# A helical minibinder against an MPN domain protein

The starting design was a helical minibinder of 94 residues, set against an MPN domain-containing protein from unclassified Nitrospirota.

Target sequence: MVAHAGETYPEECCGLLAGAVGRPTHLYRIQNVHETPKVFYEMAPKEQFYAFKNMRHNGLNLLAIYHSHPESPARPSQSDIRLAYDPEPCYLLISLQQLDQPQVRAYRIVDGAVAEEPLDVL

Starting design: MKKIKKLIKKLIKKLKKEGMGEWVDLIAGDDWEDDSPPSRSAFIHKLNAIIKQVKKAIKKKDKKQLKKFILLMILLILIYIYRFIKDEIKKKNQ

Modelled complex:
Amino acid sequence: MVAHAGETYPEECCGLLAGAVGRPTHLYRIQNVHETPKVFYEMAPKEQFYAFKNMRHNGLNLLAIYHSHPESPARPSQSDIRLAYDPEPCYLLISLQQLDQPQVRAYRIVDGAVAEEPLDVL
Amino acid sequence: MKKIKKLIKKLIKKLKKEGMGEWVDLIAGDDWEDDSPPSRSAFIHKLNAIIKQVKKAIKKKDKKQLKKFILLMILLILIYIYRFIKDEIKKKNQ
Repeated sequence: MVAHAGETYPEECCGLLAGAVGRPTHLYRIQNVHETPKVFYEMAPKEQFYAFKNMRHNGLNLLAIYHSHPESPARPSQSDIRLAYDPEPCYLLISLQQLDQPQVRAYRIVDGAVAEEPLDVL
Repeated sequence: MKKIKKLIKKLIKKLKKEGMGEWVDLIAGDDWEDDSPPSRSAFIHKLNAIIKQVKKAIKKKDKKQLKKFILLMILLILIYIYRFIKDEIKKKNQ
């Protein structure tokens, strides 16, 4: 995830993490196709569909959705909260506000309510 | 069950004729009829991605593309319903 965020800087990266609960095994890097990718992300739809098809073939569950904040903290924005329509996965944020010290934080977002989760719960 | 299956087959054929074959293969592929249980997360995320394409087609006033993505959305919904019903029948037989 951190390598992906660094490769796309100063644009937001995004993707999916899949596996069994507590055992992430698959990372799906997905192209950000948003019109303003420095401040927002939108997962490329065909890559997203491929990831779910692959998860189904391999018997995997969606564990997390991740994206990066190139110039802001690892906290969900109001936009991130509004767009978190799926309560099942964890939401991972990677801040590159300090490029030499990437920060990764995990959040549970349910009906607009945000709670930080320890990364080891994934 | 037979009626939903017929609708899905018709819609797959129609969408492939309209140049949406890659989208159809990603949603349905060869295995839309299999016994795998339905995934709520996969459905919700795919549905939202199609809705975004519908919104883009509306903004561009592209009626042809709008129709194609509405039909694709219907296909996704029908496949999810088919899988849900099939899974419920499977649970009854256990």

The binder's second and third helices lay against a target helix running from Pro45 to His57. Binder Trp23, Leu26, Ile27, Lys46, Ala49 and Ile50 surrounded target Phe49, while binder Glu22 paired with target Lys46. The loop between the two binder helices reached target Arg56 and His57, and the third helix also met target Tyr85, Asp86 and Glu88.

All structures and outcomes here were computed, so statements about binding are predictions with no affinity measurements behind them. Each mutant was compared with the parent sequence, the best design up to that point, and replaced it only by outperforming it. Mutations always refer to the binder.

## Along the second and third helices

Leu26→Val/Asn48→Gly underperformed the starting design in silico. In the second helix, Leu26 had spanned target Lys46, Phe49 and Tyr50, but the shorter valine reached only Phe49. In the third, glycine gave up the packing of Asn48 against target Tyr85. Either loss could have mattered, as could glycine's tendency to loosen a helix.

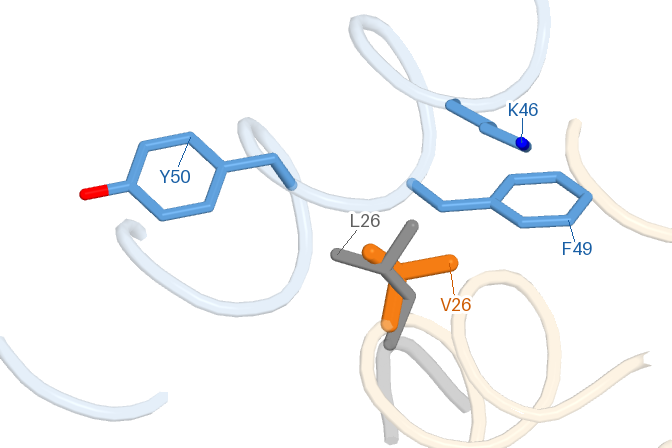
Leu26→Val beside target Lys46, Phe49 and Tyr50, with the old side chain gray, the new one orange and target residues blue. Throughout, dashed lines are the polar contacts of just the one model drawn; the text goes by what most predictions agree on, which may be fewer bonds.

Lys52→Asn/Tyr80→Gln outperformed the parent sequence in silico and took its place. Lys52 had rested against target Glu42, which asparagine only grazed, and position 80 in the fourth helix made no lasting target contact with either side chain. Elsewhere, binder Asn48 gained a hydrogen bond to target Tyr85, and binder Ser36 and Pro37 formed backbone hydrogen bonds with target Arg56 as binder Asp31 let go of it. This rearrangement may explain the gain, but neither mutation can be credited alone.

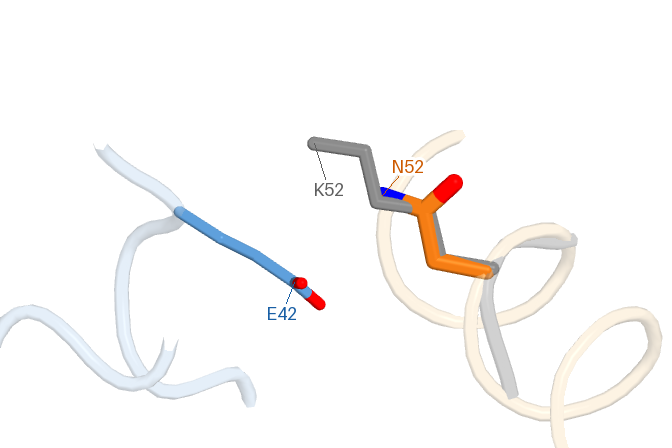
Lys52→Asn shown with target Glu42.

With Ala42→Gln/Gln53→Gly, the design underperformed in silico. Glutamine at 42 packed against target Phe52 as alanine had, while glycine at 53 lost a faint contact with target Pro45. Binder Ser41 also lost its hydrogen bond to target Glu88, and binder Ala49 came away from target Phe49. Added bulk at one site or flexibility at the other may have unsettled the third helix.

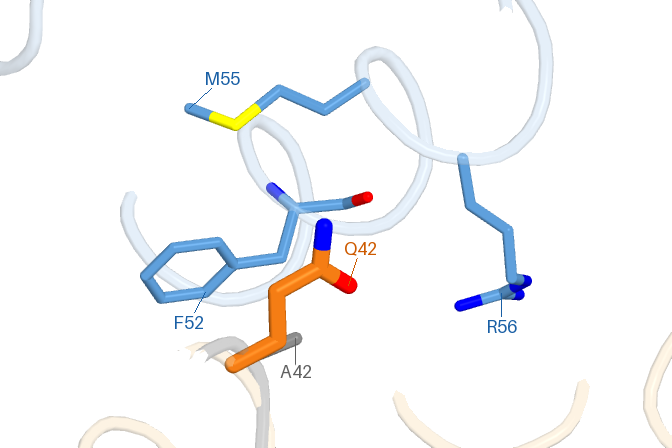
Ala42→Gln near target Phe52, Met55 and Arg56.

Lys46→Leu, a single mutation in the third helix, underperformed in silico. The binder's lysine had lain against target Phe49 and Phe52, and leucine kept both while adding target Gln48. However, binder Ser36 and Pro37 lost their backbone bonds to target Arg56, and binder Ala49 left target Phe49, although binder Asp31 regained its salt bridge. A hydrophobic residue looks natural beside aromatic rings, yet this one seems to have disturbed the surrounding fit.

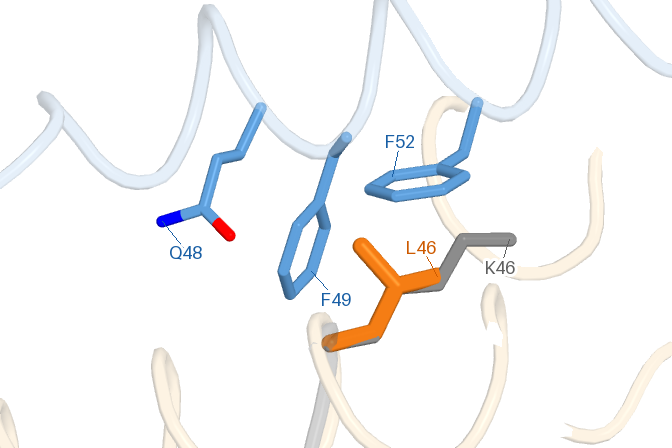
Lys46→Leu among target Gln48, Phe49 and Phe52.

The Asp34→Glu/Lys46→Arg mutant underperformed its parent in silico. In the binder's loop, glutamate kept the charge of Asp34 but not its salt bridge to target Arg56, a reminder that ion pairs depend on geometry. Arginine at 46 hydrogen-bonded to the backbone of target Phe49 but lost target Phe52. A new salt bridge from binder Arg40 to target Glu88 apparently did not compensate.

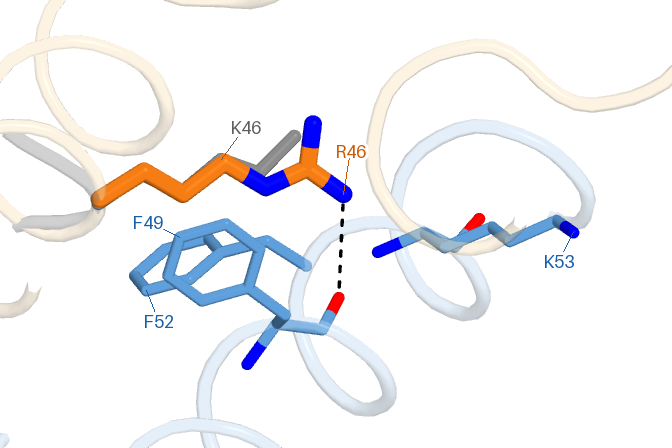
Lys46→Arg with target Phe49, Phe52 and Lys53.

Ala49→Ser/Lys59→Tyr underperformed in silico. Binder Ala49 had packed against target Pro45 and Phe49; serine kept only the latter and added a hydrogen bond to target Gln48. Tyrosine at 59, further along the third helix, abolished a salt bridge with target Glu35. The cost could have come from that lost pair or from placing a hydroxyl in nonpolar surroundings.

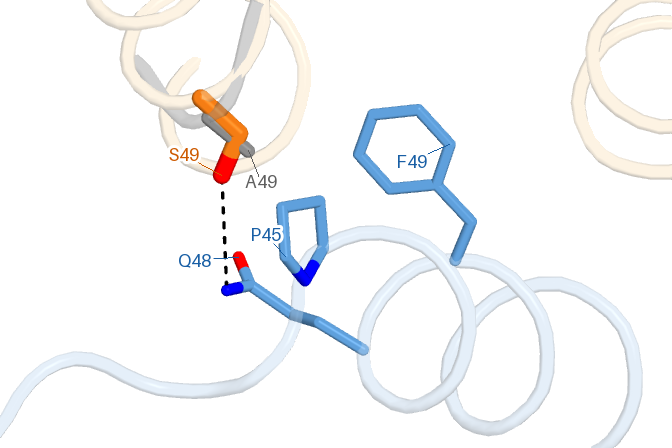
Ala49→Ser beside target Pro45, Gln48 and Phe49.

## Around target Lys46 and Phe49

In silico, Glu22→Gln/Asp31→Ser underperformed the parent sequence. Glutamine still lay against target Lys46, but offered a neutral hydrogen bond where glutamate had made a salt bridge. Loop position 31 only brushed target Arg56 before and after, making the lost charge pair the likelier cause.

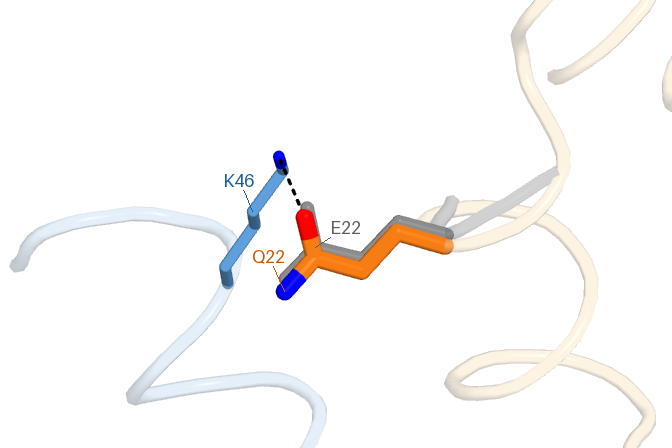
Glu22→Gln next to target Lys46.

Glu22→Tyr, made on its own, underperformed in silico. The ring preserved packing against target Lys46 but could not form the salt bridge. With both neutral replacements lacking that pair, the inference is that the negative charge at binder position 22 was useful.

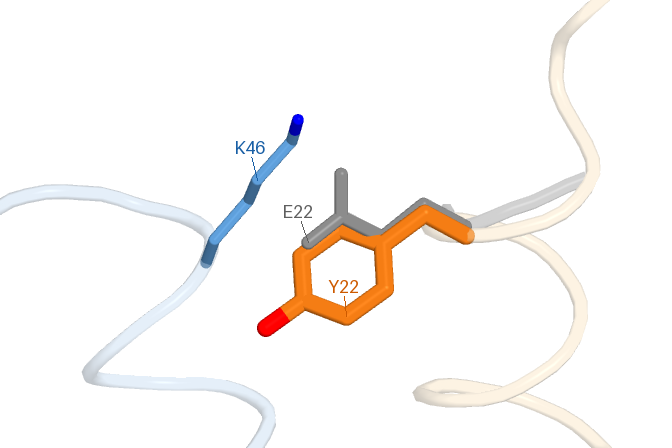
Glu22→Tyr against target Lys46.

The single mutant Lys46→Phe underperformed in silico. Phenylalanine touched target Phe49 and Phe52, just as lysine had, while binder Arg83 stopped packing against target Arg56. These contacts explain little, but as with leucine, greater hydrophobicity at this position brought no predicted benefit.

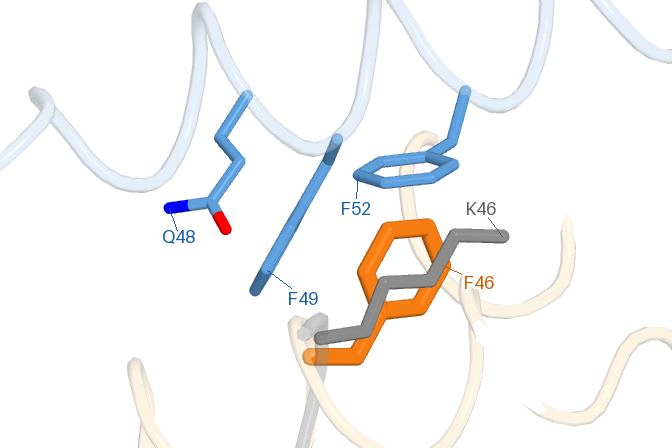
Lys46→Phe with target Gln48, Phe49 and Phe52.

Trp23→Tyr/Ser36→Arg outperformed the parent sequence in silico, and both mutations were carried forward. The smaller ring at 23 kept target Lys46 and Phe49 but lost target Pro45, as did binder Ala49. In the loop, arginine retained serine's backbone bond to target Arg56, packed against that residue and added hydrogen bonds to the backbone of target Arg56 and His57. Exposed carbonyls near a helix end are good partners for arginine, which may have outweighed the nearness of like charges. The two mutations' contributions were not separated.

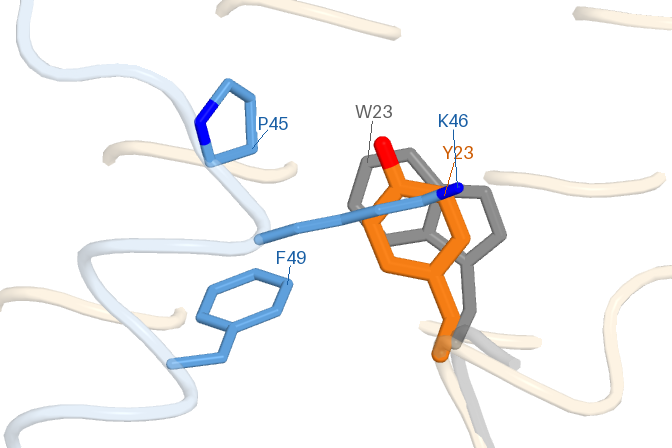
Trp23→Tyr beside target Pro45, Lys46 and Phe49.

Lys46→Asn outperformed its parent in silico and became the new parent sequence. Asparagine gave up target Phe52, stayed against target Phe49 and hydrogen-bonded to target Gln48. Neighboring binder His45 gained a backbone hydrogen bond with the same glutamine, and binder Arg36 no longer held its charge close to that of target Arg56. This mutation acted alone, so the gain was its own. A compact amide that could pair with Gln48 probably suited the site better than the larger side chains had.

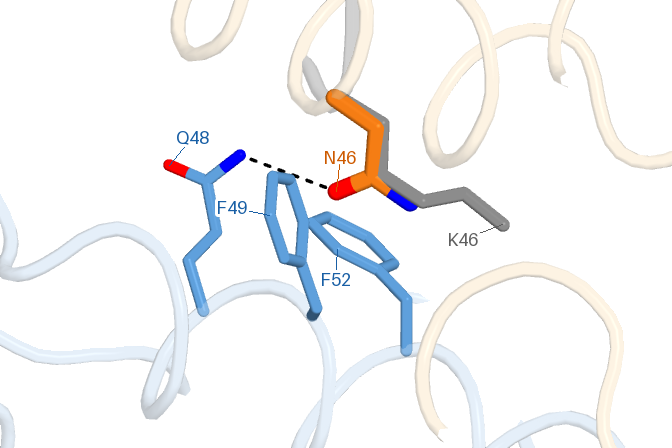
Lys46→Asn among target Gln48, Phe49 and Phe52.

## The rim and the contacts near target Glu42 and Arg56

Ile58→Lys performed on a par with the parent in silico and was not kept. Neither side chain at this third-helix position made lasting contact with the target, which fits the result. The charges of binder Arg36 and target Arg56 drew close again without evident cost.

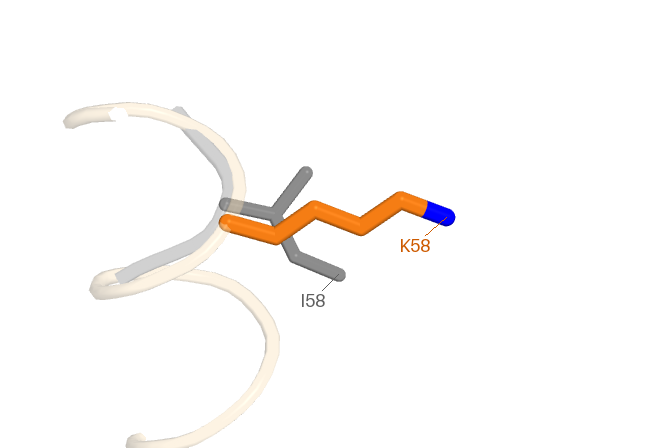
Ile58→Lys, with no target residue near enough to be drawn.

Lys2→Glu/Asn52→Arg roughly matched the parent sequence in silico, so the parent stayed. Position 2, in the first helix, had no steady target contact in either form. Arginine at 52 turned a glancing contact with target Glu42 into packing and a salt bridge, but binder Asn48 lost its hydrogen bond to target Tyr85. Gain and loss may have cancelled.

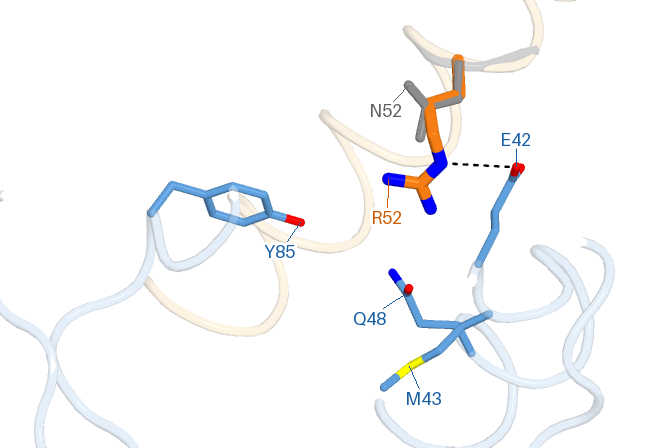
Asn52→Arg with target Glu42, Met43, Gln48 and Tyr85.

Tyr23→Trp/Arg83→Lys underperformed in silico. Tryptophan recovered the contact with target Pro45, and lysine in the fourth helix sat against target Arg56 much as arginine had. Meanwhile, binder Arg36 lost its hold on target His57, and binder His45 lost its hydrogen bond to target Tyr85. Those losses may have outweighed both the restored packing and a new salt bridge from binder Arg40 to target Asp86, though either mutation could have been responsible.

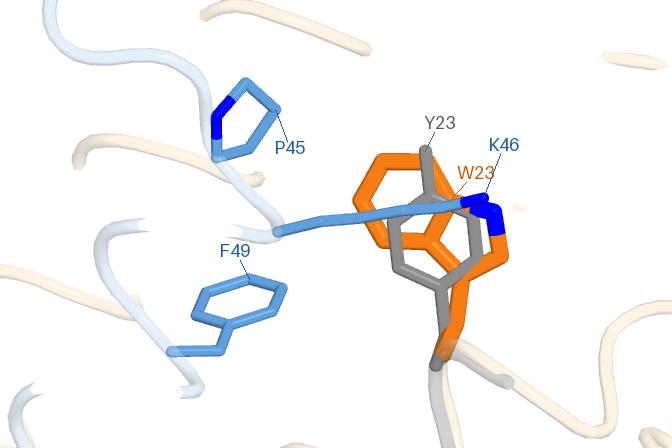
Tyr23→Trp near target Pro45, Lys46 and Phe49.

For Glu18→Leu/Asn52→Arg, performance in silico was essentially unchanged, and neither mutation was retained. Position 18, in the first helix, made no lasting target contact before or after. Arginine again paired with target Glu42, binder Asn48 again lost its bond to target Tyr85, and binder Arg36 stopped packing on target His57. In two different pairings, then, this salt bridge came with no net predicted gain.

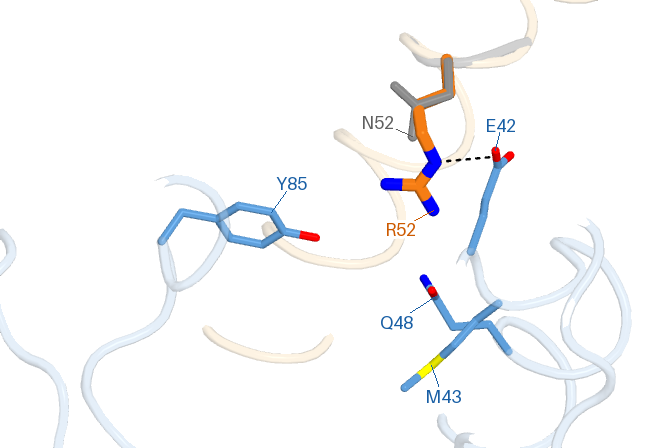
Asn52→Arg shown alongside target Glu42, Met43, Gln48 and Tyr85.

## The aromatic patch and the binder's loop

Leu26→Asp/Asn46→Leu underperformed by a wide margin in silico. Aspartate formed a salt bridge with target Lys53, but lost target Lys46 and Tyr50 and put a charge against the ring of target Phe49. Leucine at 46 traded the hydrogen bond to target Gln48 for packing on target Phe52. Backbone bonds from binder Asp25 to target Lys53 and from binder Arg36 to target Arg56 also disappeared. Both mutations plausibly hurt, one making a nonpolar contact polar and the other doing the reverse.

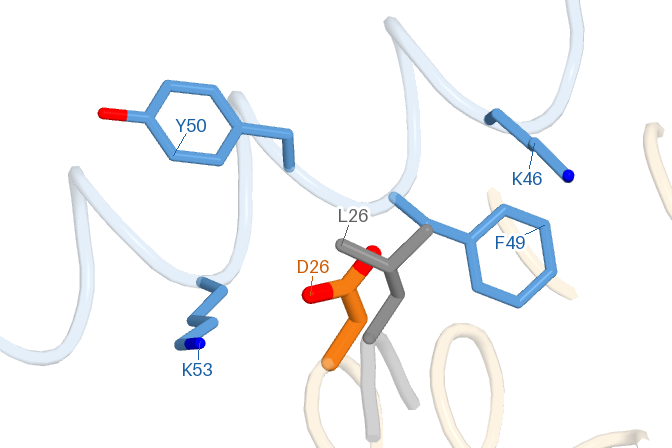
Leu26→Asp among target Lys46, Phe49, Tyr50 and Lys53.

Glu33→Asp neither outperformed nor underperformed appreciably in silico, and was set aside. This loop position made no steady target contact with either acid. Nearby, binder Asp31 gained packing and a hydrogen bond with target His57, but those additions brought no clear advantage.

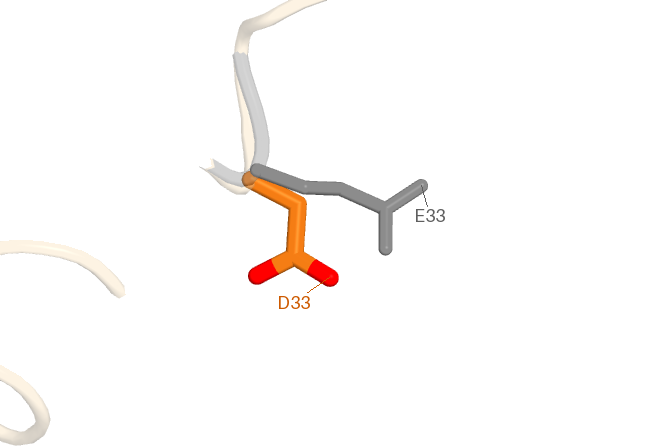
Glu33→Asp, with no target residue within drawing range.

Pro37→Leu/Asn46→Lys heavily underperformed the parent in silico. Leucine lost the backbone bond that proline had made with target Arg56, and neighboring binder Arg36 let go of target His57, perhaps because the loop had lost proline's rigidity. Lysine at 46 regained target Phe52, but both its own position and binder His45 lost their bonds to target Gln48. The reversion undid a known computed gain, and the loop mutation may have added to the damage.

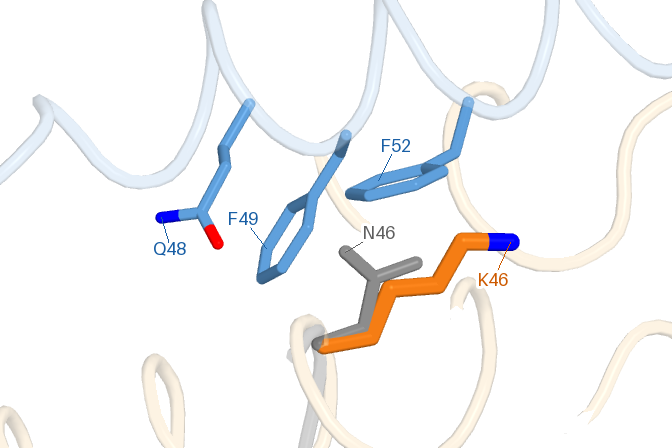
Asn46→Lys with target Gln48, Phe49 and Phe52.

## What this target wants from a binder

The best design carried Trp23→Tyr/Ser36→Arg/Lys46→Asn/Lys52→Asn/Tyr80→Gln. It far outperformed the starting design in silico, and its interface was predicted with confidence.

Final design: MKKIKKLIKKLIKKLKKEGMGEYVDLIAGDDWEDDRPPSRSAFIHNLNAIINQVKKAIKKKDKKQLKKFILLMILLILIQIYRFIKDEIKKKNQ

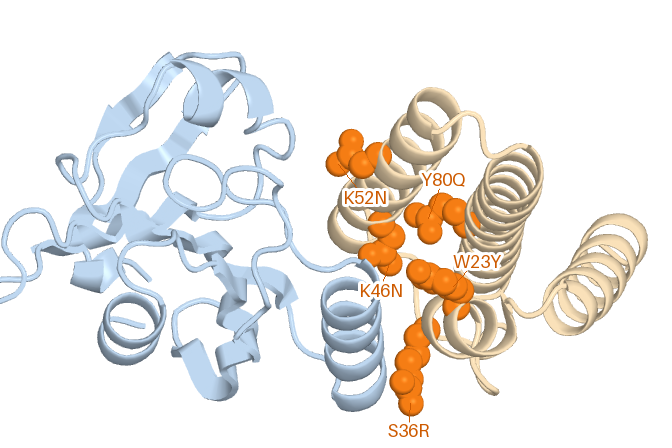
The whole final complex, with the target pale blue, the binder pale orange and side chains that differ from the start as orange spheres.

The predictions favored a largely nonpolar cradle for target Phe49, built from binder Tyr23, Leu26, Ile27, Ala49 and Ile50, with leucine at 26 also reaching target Lys46 and Tyr50. Beside it, they favored an acid at binder 22 to pair with target Lys46 and a small amide at binder 46 to bond with target Gln48. Those two positions had the clearest support, because single mutations tested them.

Around target Arg56 and His57, the favored loop combined binder Asp34 for a salt bridge with Arg36 and Pro37 for backbone hydrogen bonds, though these were varied only in pairs with other mutations. On the other flank, the best model used polar binder Ser41, His45 and Asn48, along with nonpolar Ile44, to hold the target loop bearing Tyr85, Asp86 and Glu88.

The predictions argued against bulky or hydrophobic residues at binder 46 and loss of charge at 22. Less directly, they disfavored a shorter or charged residue at 26, glycine in the third helix and replacement of Pro37. Changes away from the interface at 2, 18, 33 and 58 made no apparent difference, and a salt bridge from 52 to target Glu42 offered no net benefit. Added contacts often came at the expense of existing ones, so the modelled fit of the whole interface was a better guide than any single new bond.